# Side-chain recognition between a minibinder and a PTS IIB subunit

The target was subunit IIB of a phosphotransferase system (PTS) sugar transporter from Erysipelotrichaceae.

Target sequence: MRILLTCCMGMSTSLLVESMHQTAKKHHQEHQIWCIDQEQVEKEVQHCDVLLLGPQIRHTYKRLYKAYASFVPVIMIDAQAYGRLDGEMVLNQAMEAIRQYKENGNYLDFNEEEWKV

Starting minibinder, 67 residues: RRRFLDLDDDEYREEMEEFAEEMEEFMRDMAEYIDELRRRGGDDEEIERLEIFYFLFKEEFESVFRN

Predicted starting complex, target first:
């Protein structure tokens, strides 16, 4: 799976990405996991199966969700898992979001009033 | 945000202050977790990674909200 994380600068999130890679290796899973600054999401989001947002950019969640949720699941990383570098929890969060998104197809109707023009 | 700032400056400022307080609490939780791991004799490499992570996150947060 292709798991994209985003935050302000990406340096702290890179350590979480490392923890997620270690979890994937422990479970013999192959995932593409990387992080970028939020300003570069537009260029990268088409290459991922899930977009994860760090807690330090929580204020951008609604905008990113409106922009990209029709293409990929967009979720906030669990704050406690982020702060403890819990790569297993974050990886499980990402995989569950992808699974639910694939099973439900287009999940746009759950926020119809927020998506009206 | 320019139009939001013009319409709801006090409301925007209040939301950003609440967000800042939440992030400060989040950072305190990280520091306490690191201290707990040290007291329990946790793995030195894991503790070092968490300390580096805490420092980087704190600098990133402060650069966003220091103004």
């Amino acid at each position: 799976m292709r798991i994209l994380l985003t935050c302000c600068m990406g340096m702290s999130t890179s350590l979480l990405v490392e923890s997620m890679h270690q979890t994937a290796k422990k479970h013999h899973q192959e995932h593409q996991i990387w992080c970028i600054d939020q300003e570069q999401v537009e260029k990268e989001v088409q290459h991922c199966d899930v977009l994860l947002l760090g807690p330090q950019i929580r204020h951008t969640y609604k905008r990113l969700y409106k922009a990209y949720a029709s293409f990929v699941p967009v979720i906030m990383i669990d704050a406690q898992a982020y702060g403890r570098l819990d790569g297993e929890m974050v990886l499980n969060q990402a995989m569950e979001a992808i699974r639910q998104y694939k099973e439900n197809g287009n999940y746009l109707d759950f926020n119809e009033e927020e998506w009206k023009v | 945000r320019r139009r939001f700032l013009d319409l709801d400056d006090d409301e925007y400022r209040e939301e950003m202050e609440e967000f800042a307080e939440e992030m400060e609490e989040f950072m305190r939780d990280m520091a306490e977790y690191i201290d707990e791991l040290r007291r329990r004799g946790g793995d030195d490499e894991e503790i070092e990674r968490l300390e580096i992570f805490y420092f980087l996150f704190k600098e990133e947060f402060e650069s966003v909200f220091r103004n």

On the target, the site comprised a loop and helix running from Cys8 to Ser19, a stretch around Pro55 and Gln56, and a helix end and loop from Ala79 to Leu85. The binder lay against it with two helices.

Nothing was measured: all structures and effects on binding were computed. Each variant was made from the running best and compared with it, and substitutions were carried forward only where stated.

## 1. Val64Ile

In essence, Val64Ile was predicted to move binding neither way. Both side chains, on binder helix 2, rested against target Cys8, and the extra carbon found no new partner.

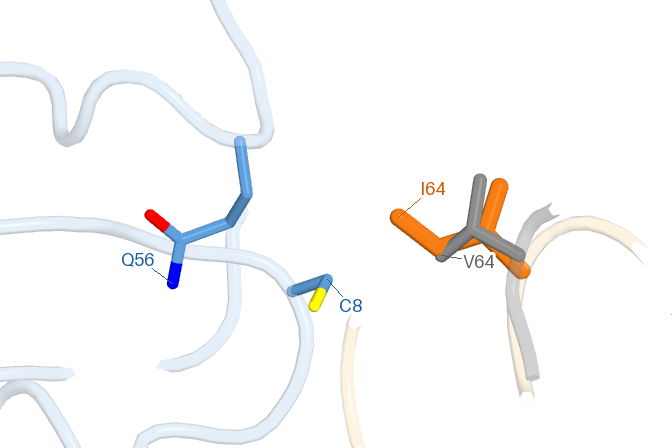
Val64Ile near target Cys8 and Gln56, with the old side chain gray, the new one orange and target residues blue. These views use one predicted model apiece and draw its polar contacts as dashes; the description keeps to bonds found in a majority of the models.

## 2. Arg1Asp and Glu46Tyr

Arg1Asp and Glu46Tyr in the binder strengthened predicted binding. Terminal position 1 made no lasting target contact in either form. On helix 2, Glu46 had also lacked a steady partner, whereas tyrosine hydrogen-bonded to the backbone of target Arg84. That bond offered a plausible explanation, although neither substitution was tested alone. Both were carried forward.

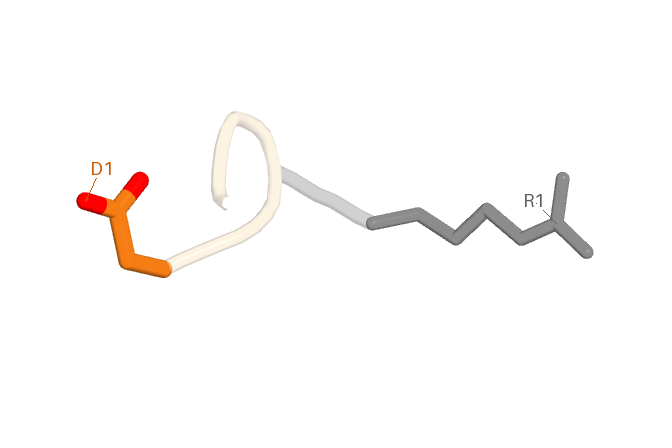
Arg1Asp, with the old binder laid onto the new pose and no target residue close enough to draw.

## 3. Leu50Trp

Leu50Trp was expected to weaken binding greatly. The helix 2 leucine had nestled against target Arg84 and Leu85; with tryptophan, the binder could not be placed reliably. The indole was probably too bulky for that space.

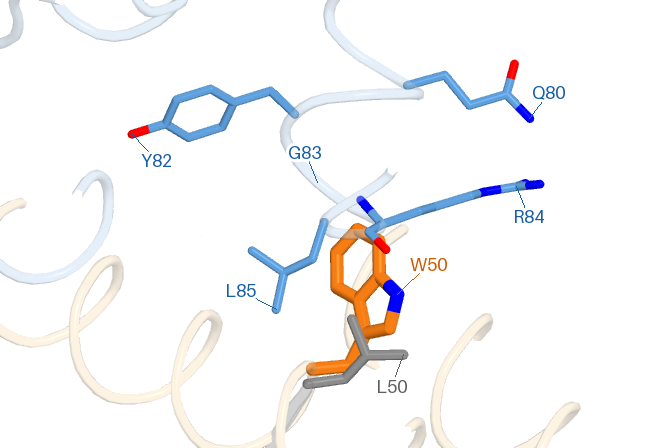
Leu50Trp laid onto the earlier pose, near target Gly83, Arg84 and Leu85.

## 4. Tyr46Glu and Arg49Leu

For the modelled complex, Tyr46Glu with Arg49Leu was an affinity-reducing change. Glu46 gave up the bond to the target's Arg84 backbone. One helical turn along, Arg49 had hydrogen-bonded to target Ser19 and the Leu15 backbone, while leucine offered only nonpolar contact with Leu15 and Leu85. Either polar loss could have been responsible.

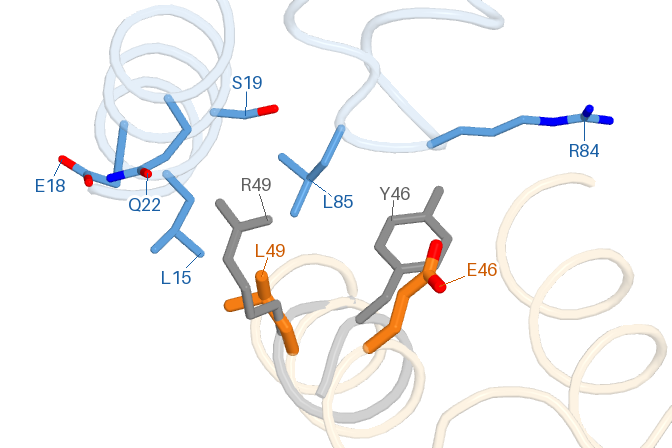
Arg49Leu and Tyr46Glu beside target Leu15, Glu18, Ser19, Arg84 and Leu85.

## 5. Leu50Val and Phe53Glu

Together, Leu50Val and Phe53Glu pushed predicted binding sharply downward, leaving no dependable arrangement of the complex. Binder Phe53, on helix 2, had filled a pocket formed by target Ser12, Leu15, Tyr82, Gly83 and Leu85. Burying a carboxylate there was probably costly, though shortening Leu50 may also have mattered.

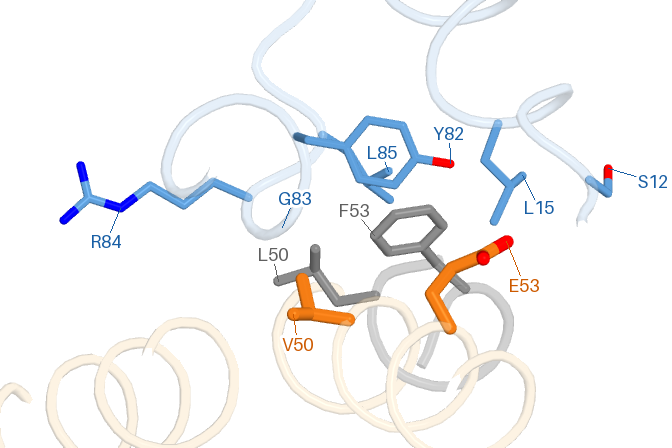
Phe53Glu and Leu50Val among target Ser12, Leu15 and Tyr82 to Leu85.

## 6. Phe53His

Phe53His in the binder strengthened computed binding. Histidine kept the phenylalanine's pocket contacts and added hydrogen bonds to the backbones of target Ser12 and Tyr82. Its compact ring, able to donate and accept, apparently suited a pocket lined partly by peptide groups. Elsewhere, binder Ile52 met target Leu15, binder Phe57 met target Pro55, and binder Glu60 hydrogen-bonded to target Gln56. This variant became the running best.

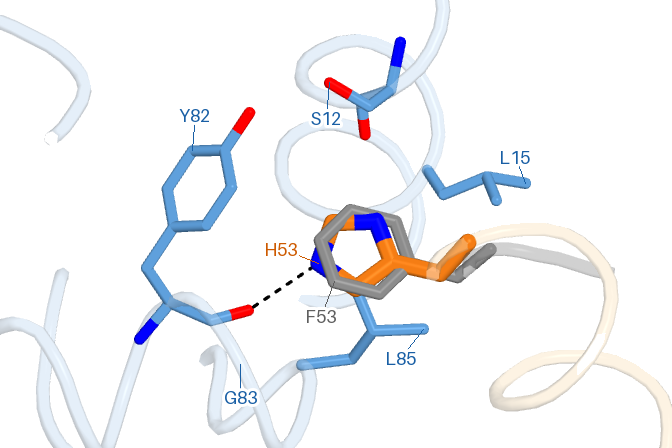
Phe53His among target Ser12, Leu15, Tyr82, Gly83 and Leu85.

## 7. Arg3Phe and Phe26Ile

Arg3Phe with Phe26Ile was expected to leave binding much as it was. In the binder's N-terminal loop, Phe3 reached target His59, where arginine had held no steady contact. On helix 1, Ile26 kept target Pro55 and Ala79 but lost Gly83. Binder Asp29 gained a salt bridge to target Arg84, while binder Phe57 left Pro55. Gains and losses may have cancelled.

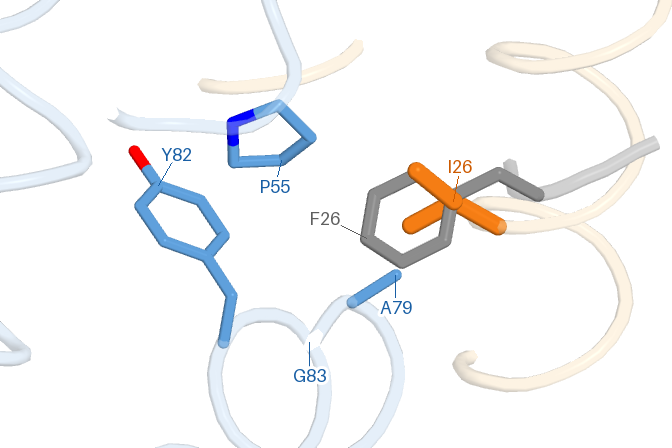
Phe26Ile beside target Pro55, Ala79, Tyr82 and Gly83.

## 8. Leu50Trp and His53Leu

For the complex, Leu50Trp with His53Leu was predicted to reduce affinity severely. No trustworthy binding geometry emerged. A leucine side chain could not reproduce histidine's hydrogen bonds, but Leu50Trp had been very damaging alone, so the cost of Leu53 remained unknown.

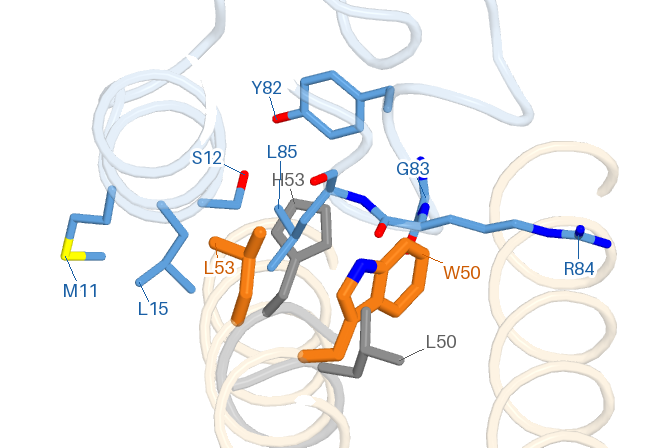
His53Leu and Leu50Trp laid onto the earlier pose, near target Ser12, Leu15, Tyr82 and Leu85.

## 9. Leu56Phe

Leu56Phe pushed predicted binding in neither direction. The ring, on helix 2, covered target Met11 and Ser12 as leucine had, while binder Phe26 slipped off target Pro55. Extra bulk brought no evident benefit.

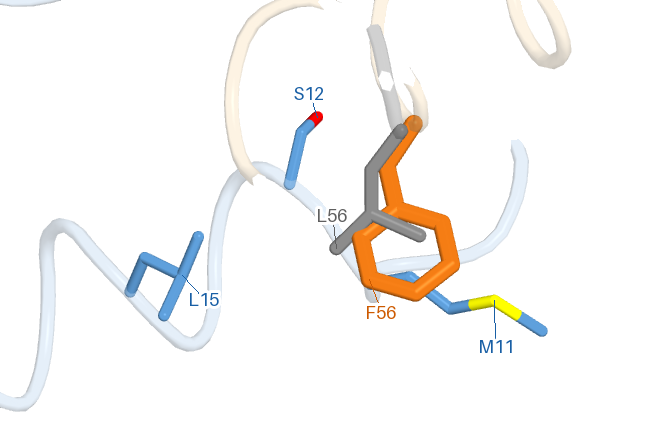
Leu56Phe beside target Met11, Ser12 and Leu15.

## 10. Arg49Tyr and Val64Tyr

Arg49Tyr and Val64Tyr in the binder left modelled binding about the same. Tyr49 only grazed target Leu15 and Leu85, forfeiting arginine's hydrogen bonds and its salt bridge to target Glu18. Tyr64 stayed on target Cys8, leaned on His59, and hydrogen-bonded to Gln38 and His59. One end of helix 2 perhaps recovered what the other lost.

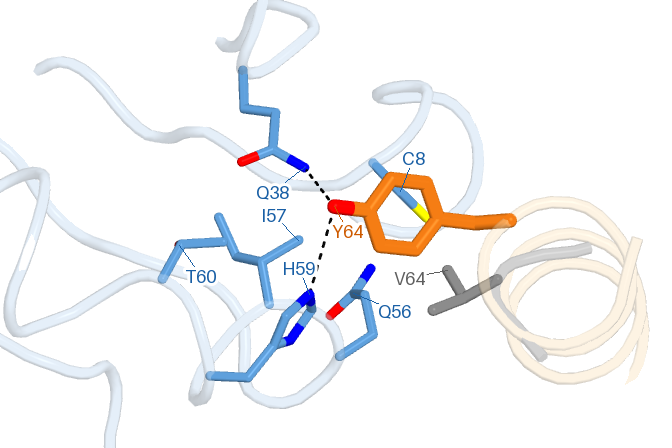
Val64Tyr near target Cys8, Gln38 and His59.

## 11. Glu15Leu

Glu15Leu was expected to leave binding essentially unchanged. On helix 1, leucine turned a glancing contact with target Val117 into nonpolar packing. That residue ended the target chain and may have been too peripheral to matter.

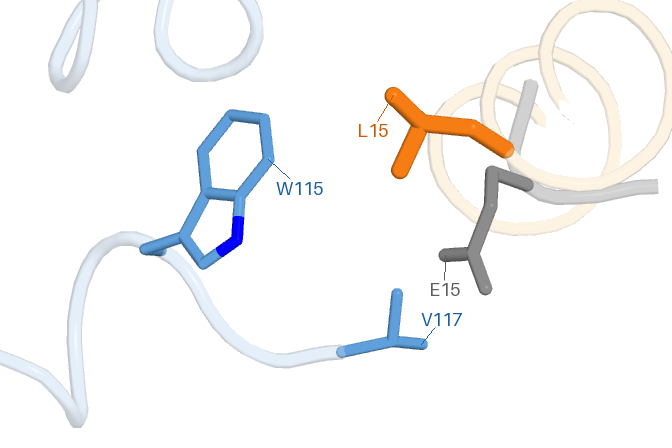
Glu15Leu near target Trp115 and Val117.

## 12. Phe26Ile and Tyr33Phe

For the computed complex, Phe26Ile with Tyr33Phe was roughly affinity-neutral. Ile26 again lost target Gly83, and Phe33, further along helix 1, lay against target Arg84 without needing a hydroxyl. The salt bridge from binder Asp29 to Arg84 reappeared, possibly compensating as binder Phe19 and Phe57 left target Arg58 and Pro55, respectively.

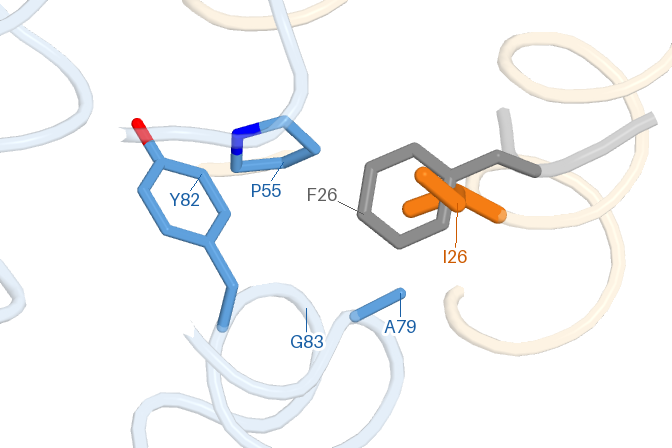
Phe26Ile with target Pro55, Ala79, Tyr82 and Gly83.

## 13. Glu15Ser and Leu50Met

On balance, Glu15Ser and Leu50Met moved predicted binding neither up nor down. Serine, like glutamate, merely brushed target Val117. Methionine preserved the contacts with target Arg84 and Leu85 and reached Gly83, suggesting that a flexible nonpolar chain could fit where tryptophan could not.

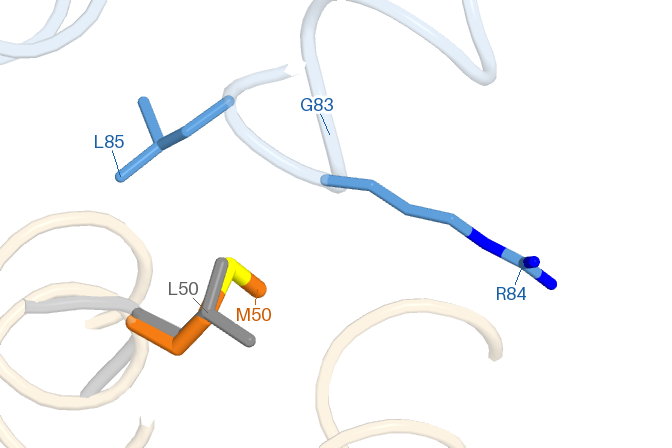
Leu50Met beside target Gly83, Arg84 and Leu85.

## 14. Phe26Asp and Leu50Asp

Phe26Asp and Leu50Asp in the binder greatly weakened predicted binding, and its placement became uncertain. Phe26 had covered target Pro55, Ala79 and Gly83, and Leu50 had covered target Arg84 and Leu85. Short, charged side chains presumably sacrificed packing and resisted burial, though their separate effects were unresolved.

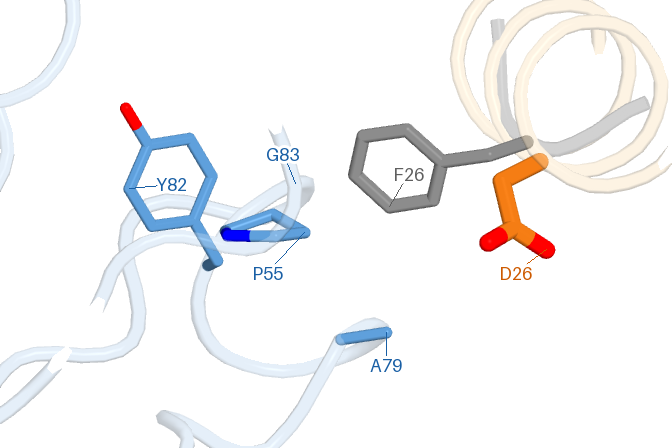
Phe26Asp laid onto the earlier pose, near target Pro55, Ala79, Tyr82 and Gly83.

## 15. Arg49Lys and Glu60Pro

Arg49Lys with Glu60Pro was expected to weaken binding. Lysine kept arginine's charge but none of its polar links to target Leu15, Glu18 and Ser19. Proline still touched target Met9 but lost glutamate's hydrogen bonds to Ser12, Gln56 and the backbone of Met11 and Ser12; it may also have strained helix 2. Binder Phe19 and Phe57 lost packing too. Neither substitution could be blamed alone.

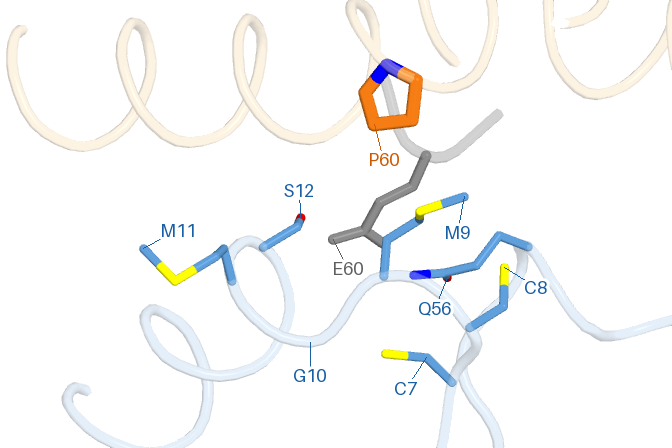
Glu60Pro beside target Cys7 to Ser12 and Gln56.

## 16. Asp1Leu and His53Tyr

For the modelled complex, Asp1Leu with His53Tyr was a strongly affinity-reducing change. Leu1 gained contact with target His59. Tyr53 retained the pocket contacts and the bond to the target's Tyr82 backbone but lost that to Ser12. Binder Arg49 also lost its hydrogen bonds, and binder Phe19 left target Arg58. The longer ring may have wedged the surfaces apart, although its effect was not isolated.

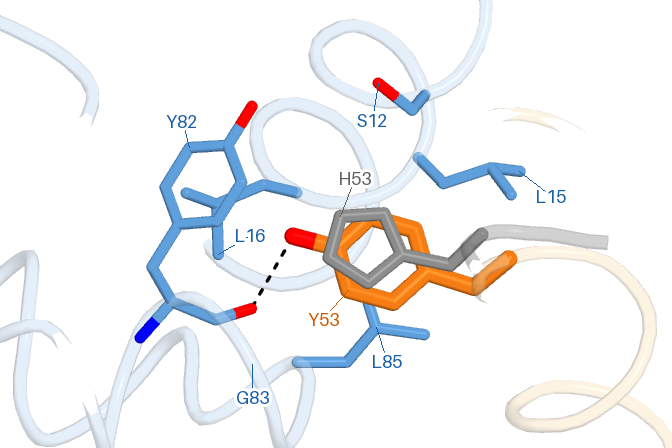
His53Tyr among target Ser12, Leu15, Leu16, Tyr82 and Leu85.

## 17. Arg3Phe and Phe19Trp

Together, Arg3Phe and Phe19Trp pushed predicted binding upward. Unlike arginine, Phe3 settled against target Cys8 and His59, its backbone hydrogen-bonding to His59. On helix 1, Trp19 traded packing against target Gln56, Arg58 and Val117 for a hydrogen bond to the Gln56 backbone. Binder Leu5, Met23 and Phe26 gained target Arg63, Gln56 and Tyr82, respectively, while binder Met23 and Phe57 left target Pro55. Arg3Phe had brought no net gain alongside Phe26Ile, and credit here belonged to the pair. Both were kept.

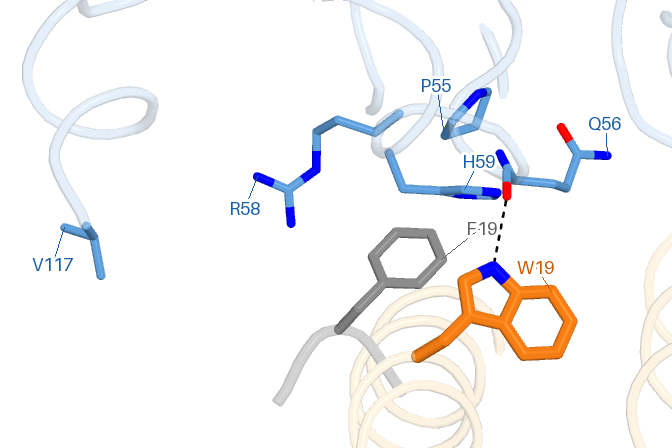
Phe19Trp near target Pro55, Gln56, Arg58, His59 and Val117.

## What the target favored

The best design carried Arg1Asp, Arg3Phe, Phe19Trp, Glu46Tyr and Phe53His, and was predicted to bind far better than the starting design.

Final sequence: DRFFLDLDDDEYREEMEEWAEEMEEFMRDMAEYIDELRRRGGDDEYIERLEIHYFLFKEEFESVFRN

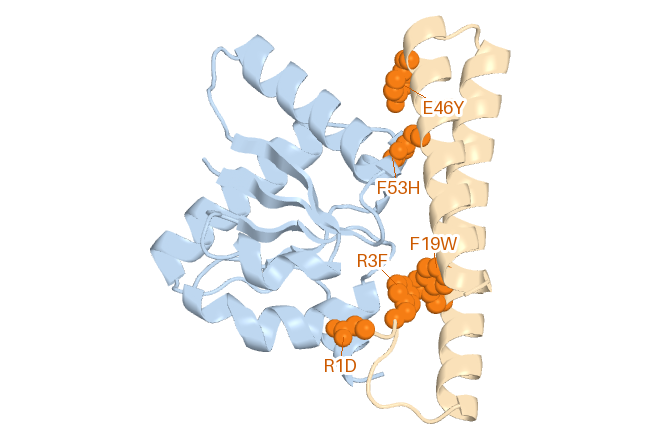
The final complex, with the target pale blue, the binder pale orange and side chains that differ from the start as orange spheres.

The predictions favored a closely fitted core with hydrogen bonds to the target's backbone. At binder position 53 they preferred histidine, bridging target Ser12 and Tyr82, and at 50 a medium-sized nonpolar residue, leucine or methionine. Binder Arg49 and Glu60 supplied polar anchors on either side. Binder Tyr46, Trp19 and Phe3 extended the interface, though each arrived as part of a pair. Nonpolar packing at binder positions 26, 33, 56 and 64 tolerated conservative changes, and position 15 mattered little.

The predictions argued most directly against tryptophan at 50. On the evidence of paired substitutions, they also disfavored carboxylates at 26, 50 and 53, tyrosine at 53, proline at 60, and surrendering the polar contacts of Arg49 without a gain elsewhere.